# Designing a nanobody against ACR

Target, ACR: MRTWRDGDGTLTVDTKSEAEPGARAREVPLRIAASYRARTKGLLGRDGIEGAMMLTPCGSVHTFRMRFPIDVAYLDRKFRVLAVTTMKPGRLGLPRLRARHVVEAEAGAMERWGVRPGVRLELKAASATAP

Starting nanobody (numbered sequentially along the chain): QVQLQESGGGLVQAGGSLRLSCTTSGLTFSIDLISWFRQAPGEEREFVGAIRWSGTPIDYADSVKGRFTISRDNAKNTFYLQMNSLKTEDTAVYYCAAVIGFSFGRHNPKFYWGQGTQVTVSS

Predicted complex (target, then binder):
Amino acid sequence: MRTWRDGDGTLTVDTKSEAEPGARAREVPLRIAASYRARTKGLLGRDGIEGAMMLTPCGSVHTFRMRFPIDVAYLDRKFRVLAVTTMKPGRLGLPRLRARHVVEAEAGAMERWGVRPGVRLELKAASATAP
Amino acid sequence: QVQLQESGGGLVQAGGSLRLSCTTSGLTFSIDLISWFRQAPGEEREFVGAIRWSGTPIDYADSVKGRFTISRDNAKNTFYLQMNSLKTEDTAVYYCAAVIGFSFGRHNPKFYWGQGTQVTVSS
Repeated sequence: MRTWRDGDGTLTVDTKSEAEPGARAREVPLRIAASYRARTKGLLGRDGIEGAMMLTPCGSVHTFRMRFPIDVAYLDRKFRVLAVTTMKPGRLGLPRLRARHVVEAEAGAMERWGVRPGVRLELKAASATAP
Repeated sequence: QVQLQESGGGLVQAGGSLRLSCTTSGLTFSIDLISWFRQAPGEEREFVGAIRWSGTPIDYADSVKGRFTISRDNAKNTFYLQMNSLKTEDTAVYYCAAVIGFSFGRHNPKFYWGQGTQVTVSS
């Protein structure tokens, strides 16, 4: 069973339903918030984000004290997207019982990346550098 | 064991007012927030507003700011949603929820839901 740790990684969007022939899978820089402290902090104190942040384990979020709107993708344990919502600051999100992970990004980013219900995401943690 | 019971829903003409009630019982643990959500046909439930258990409102959805107010009855375990200047788009089932494990962090809070009360706004 995989155990996630705080750190960096890559989010790859499964684009098998892309309209353009020959389109490559999209790769997005990822931050992984797995510890209680990292999940509690999230994106607080920031004015934006480049790439994405995954909160894991996570099935519900809120945006109180955030400074900018975000897109939120709820993922099941197999990283299939259950729902995508855009949340302004100061909102309490609807909990998703099947969700095991949440991915957050700048508002509008999920649409640009093709992240929508039914899509499968690939999340890879960065490897440690060899000495 | 926490039970919530909504009441006060009904049919009202646009521009009118309604007050919904949410009575809490079975309190065996601390509740952080009481929140109101609503669900129109074919839509997911959406956030309306929240109030701390202490009686301090936190925020409201943009679509209801200035028209809706959440308050607490200090003498009873009852919370109110006062809805003024109602519009047809406010038609929905309104739910109250008790929220625990809420903090300013992003932790996964737990929700205990009432059964809902229908509000229908006619033009």

All structures and binding outcomes here were predicted by computation, and none was measured.

## Design 1: I58T/R106F/N108P

In the starting nanobody, CDR2 residue I58 lay against target F64. In CDR3, N108 hydrogen-bonded to the target's S60 backbone, while R106 contacted R39, T40, L55, H62 and M66 and formed a salt bridge with E104.

Predicted affinity decreased, and the variant could not be placed reliably. Losing the salt bridge was a plausible cause, though proline may also have distorted the loop.

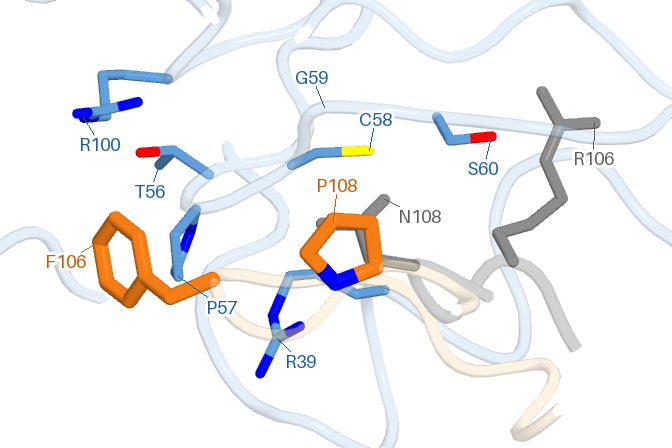
R106F/N108P laid onto the parent's pose near target R39 and S60, with old side chains gray, new ones orange and target residues blue. These views use one predicted model apiece and draw its polar contacts as dashes; the description keeps to bonds found in a majority of the models.

## Design 2: S103V/G105I

Both positions were in CDR3: S103 had no stable contact, and G105's backbone hydrogen-bonded to target H62.

Predicted affinity hardly moved. V103 stayed free, while I105 gave up the hydrogen bond and leaned on target T40, perhaps an even trade.

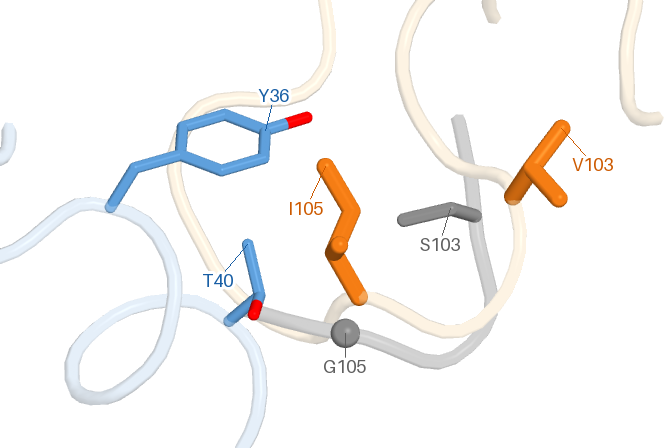
S103V/G105I beside target Y36 and T40.

## Design 3: S35N/F102P

S35 in CDR1 only grazed target L92, whereas F102 in CDR3 rested on target H62 and F64.

The predicted effect was strongly negative, with no dependable binding pose. Proline removed an aromatic ring and restricted the backbone, either of which could have hurt, but S35N could not be excluded.

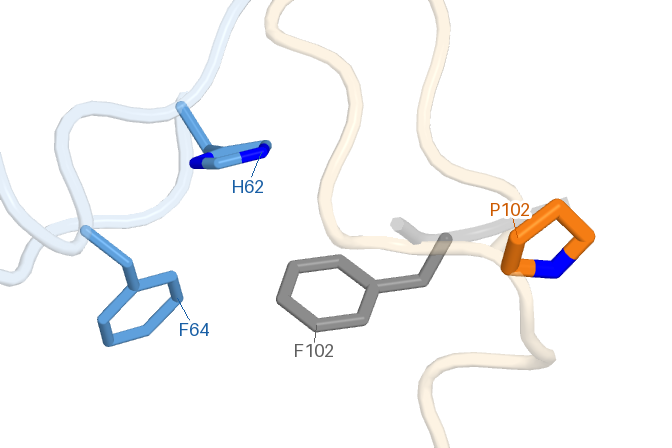
F102P near target H62 and F64.

## Design 4: I58L/P109I

I58 sat against target F64, and P109 in CDR3 just brushed target S60.

Predicted affinity increased greatly, making this the new parent. L58 kept the F64 contact, which binder D59 now joined. I109 packed against target H62 and made a backbone hydrogen bond to S60, while N108 lost its own. Unlike proline, isoleucine has a backbone NH to donate, which may explain the gain, although neither mutation was tested alone.

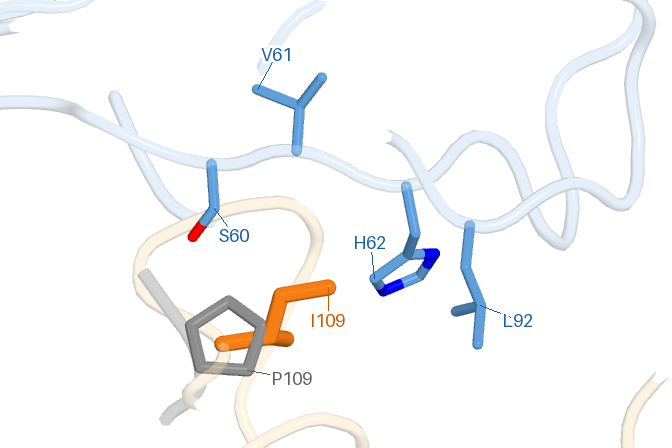
P109I among target S60, V61, H62 and L92.

## Design 5: F102D/I109Y

In the new parent, F102 touched target H62, F64 and L92, and I109 engaged S60 and H62.

These mutations were expected to reduce affinity. Y109 added contacts with target V61, L92 and G93, but D102 left its patch for target Y36, and binder L33 and D59 lost hold of L92 and F64, respectively. Replacing a nonpolar ring with a charge probably outweighed anything tyrosine offered.

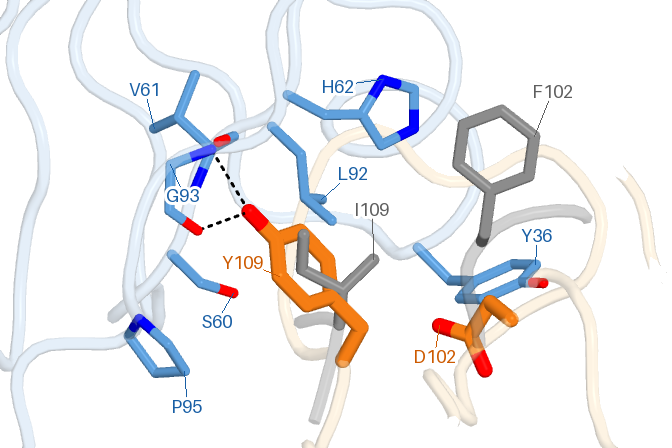
F102D/I109Y with target Y36, H62, L92 and G93.

## Design 6: D59Y/R106T

D59 in CDR2 touched target F64 and paired with R91. R106 hydrogen-bonded to target T40 and H62, lay along L44 and M66, and paired with E104.

Predicted affinity fell steeply, and no credible pose emerged. Both mutations removed a salt bridge partner, so either could have been responsible.

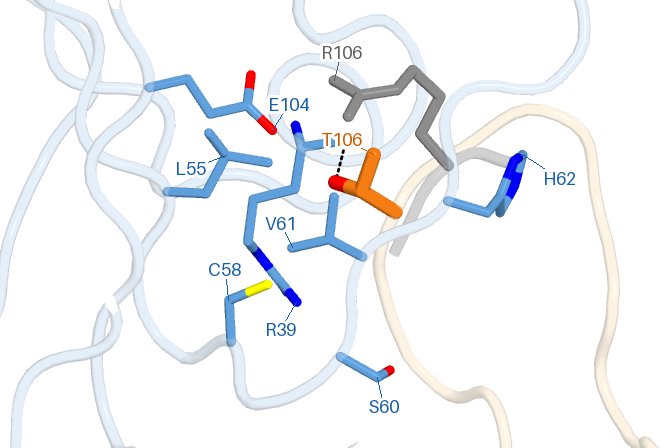
R106T near target H62 and E104.

## Design 7: S103N/H107V

S103 had no lasting contact. H107, also in CDR3, lay against target helix residues Y36, R39 and T40, hydrogen-bonding to R39 and T40.

The predicted effect was positive, and this design became the parent. N103 remained free. V107 made no hydrogen bonds but nestled against target R39, T40 and C58, suggesting that a compact fit mattered more here than polar contacts.

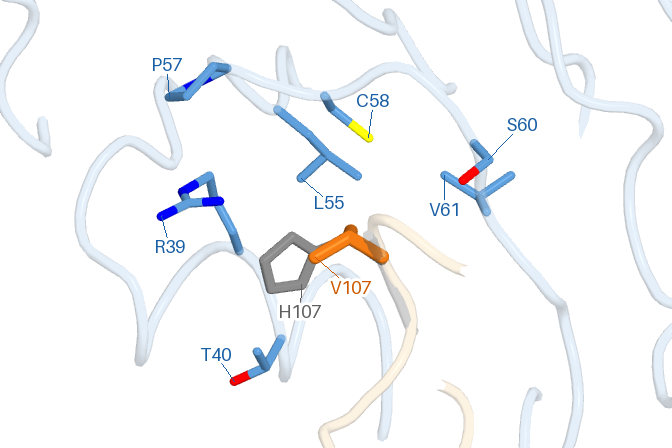
H107V beside target R39, T40 and C58.

## Design 8: T28I/V107R

T28 in CDR1 did not engage the target, while V107 sat against target R39, T40 and C58.

Predicted affinity went down. I28 stayed clear, and R107 touched only target Y36. Neighboring R106 gained target V61 but lost L44 and its backbone pairing with H62. A long cation probably fitted poorly beside the target's R39.

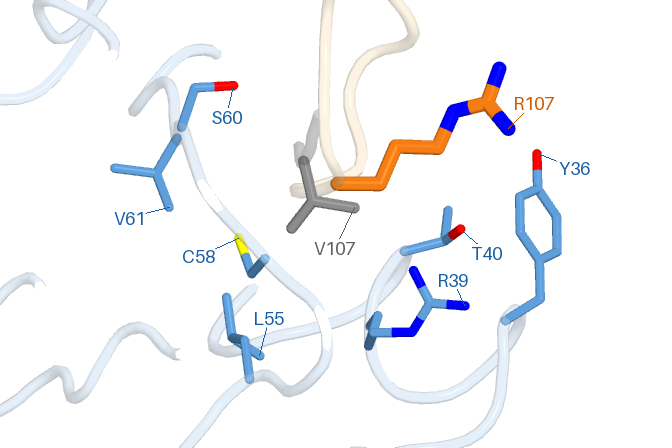
V107R near target Y36, R39 and C58.

## Design 9: A50M/R106T

A50 in CDR2 made glancing contact with target L92. R106 still held target T40, L44, H62, M66 and E104.

A large loss of affinity was predicted, and the pose became uncertain. Methionine may have crowded L92, but R106T was shared with design 6, pointing to threonine's inability to replace arginine's reach and charge.

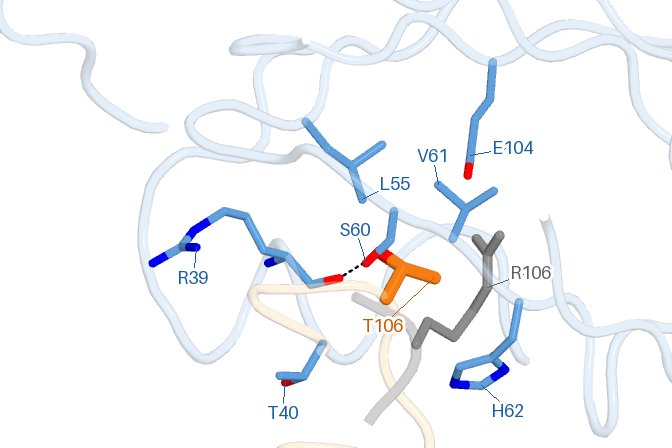
R106T with target T40, H62 and E104.

## Design 10: T56G/I100T/F104E

Neither T56 in CDR2 nor I100 in CDR3 had a steady partner, and F104 in CDR3 only skimmed target Y36 and T40.

The predicted effect was neutral. The replacements were just as detached, which probably explained why such different chemistry was tolerated.

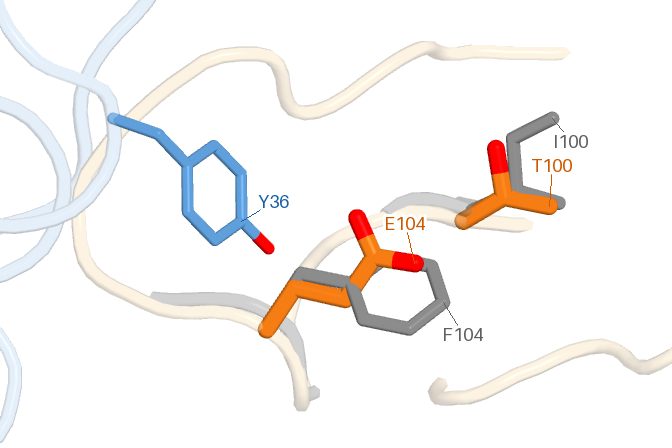
I100T/F104E near target Y36.

## Design 11: F104I/N108D

F104 sat loosely by target Y36 and T40, and N108 hydrogen-bonded to target G59 and S60 in this parent.

Predicted affinity was essentially unchanged. I104 settled against target Y36, while D108 exchanged its hydrogen bonds for a salt bridge with target R39. The gains and losses may have cancelled.

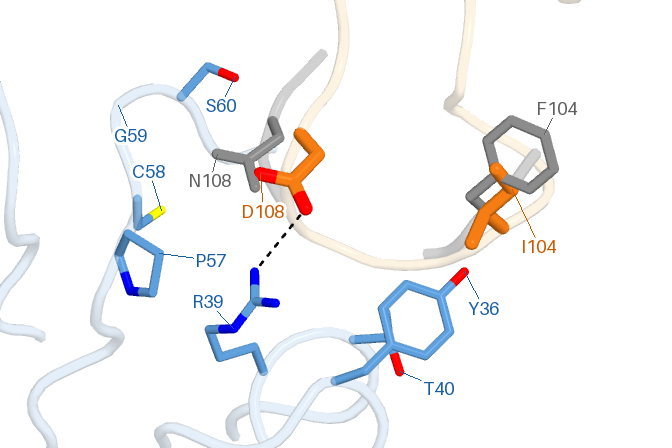
F104I/N108D with target Y36, R39, G59 and S60.

## Design 12: F102D/N108K

F102 covered target H62, F64 and L92, while N108 was bonded to the target's G59 and S60.

The pair had a negative predicted effect. Neither new residue kept a stable contact, and binder L33 and D59 again came away from L92 and F64. The echo of design 5 implicated F102D, though lysine near target R39 may have contributed.

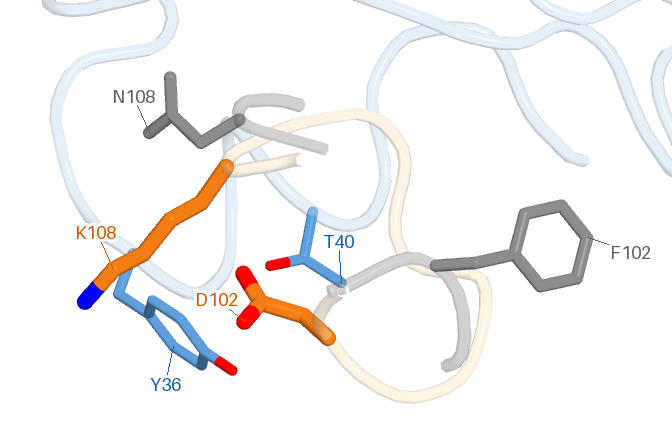
F102D/N108K near target Y36 and T40, with the old binder laid onto the new pose.

## Design 13: F102H/G105H

F102 packed against target H62, F64 and L92, and G105 offered H62 a backbone hydrogen bond.

Predicted affinity dropped sharply. H105 kept that bond and added target Y36 and T40, but H102 disengaged and R106 lost its backbone pairing with T40. Since design 2 tolerated a larger residue at 105, the polar ring at 102 was the likelier problem.

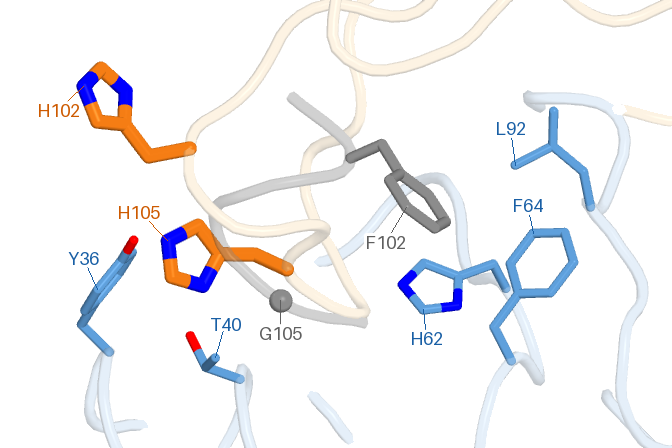
F102H/G105H with target Y36, T40, H62, F64 and L92.

## Design 14: I100T/V107T/F111L

I100 had no regular partner, V107 touched target R39, T40 and C58, and F111 in CDR3 lay on target L92 and P95.

The combination was expected to enhance affinity and became the parent. T100 stayed free, T107 retained R39 and C58, and L111 retained only P95. Threonine preserved valine's compact branched shape, but the reduced contacts did not explain the improvement.

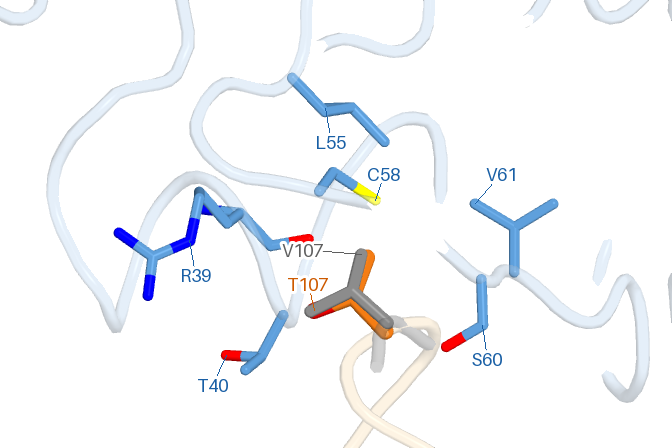
V107T beside target R39, T40 and C58.

## Design 15: V99F/R106M/N108I

In CDR3, V99 grazed target L92, and N108 now only brushed target R39 and S60. R106 kept its contacts with target T40, L44, H62, M66 and E104.

Predicted affinity decreased substantially. F99 reached target L92, I108 engaged S60 and V61, and M106 touched G42, L43, V61, M66 and E104. However, methionine could not form the salt bridge and lost the backbone pairing with T40, and the added packing apparently did not compensate.

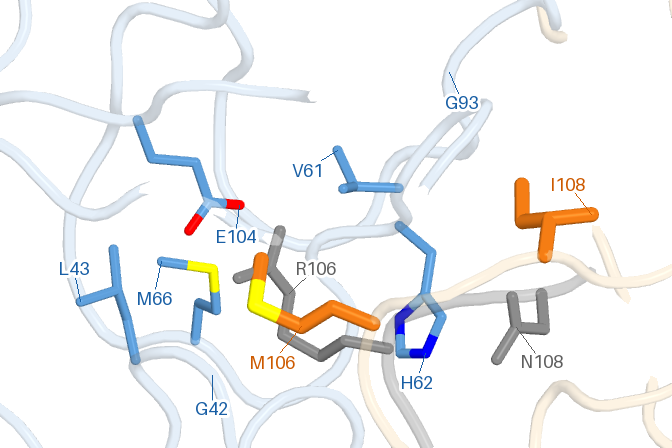
R106M/N108I with target L43, V61, M66 and E104.

## Design 16: R106L/N108G

R106 bridged to target E104 and hydrogen-bonded to T40 and H62, while N108 lay lightly against target R39 and S60.

The pair was expected to reduce affinity severely. G108 paired with the target's S60 backbone. L106 preserved the backbone bonds to T40 and H62 and the packing on L44 and M66, but lost the salt bridge and the side-chain hydrogen bond to H62. That suggested arginine's charged tip mattered, although glycine may also have loosened the loop.

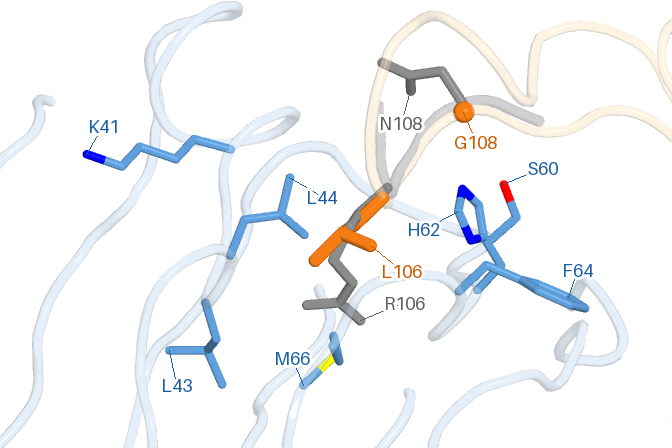
R106L/N108G with target L44, S60, H62 and M66.

## What the predictions favor against ACR

Design 14 was the best overall, with a confidently modelled interface and much higher predicted affinity than the start. It carried I58L/I100T/S103N/H107T/P109I/F111L.

Final sequence: QVQLQESGGGLVQAGGSLRLSCTTSGLTFSIDLISWFRQAPGEEREFVGAIRWSGTPLDYADSVKGRFTISRDNAKNTFYLQMNSLKTEDTAVYYCAAVTGFNFGRTNIKLYWGQGTQVTVSS

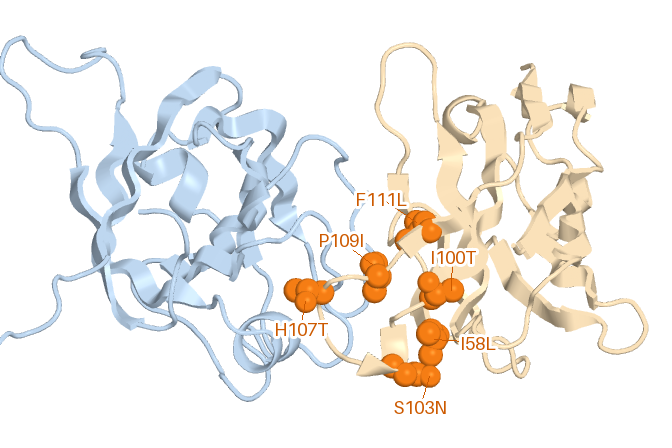
The final complex, with the target pale blue, the binder pale orange and side chains that differ from the start as orange spheres.

The predictions favor arginine at binder position 106, reaching target E104, and phenylalanine at 102, covering target H62, F64 and L92. Neither was mutated alone, but every design replacing either lost predicted affinity. They also favor a small branched residue at 107 against target R39 and C58, and leucine at 58 on target F64 together with isoleucine at 109, whose backbone bonds to target S60.

Around these, the modelled interface rests on binder L33, F37, R45, F47, L111 and W113 packing against the target loop from R91 to P95. Acidic binder residues E44, D59 and D62 pair with target K88, R91 and R96. These supporting contacts went mostly untested, while binder positions 100, 103 and 104 appeared tolerant.

The predictions argue against uncharged residues at 106, polar residues or proline at 102, and a long cation at 107. Extra contacts elsewhere did not rescue designs that gave up R106 or F102.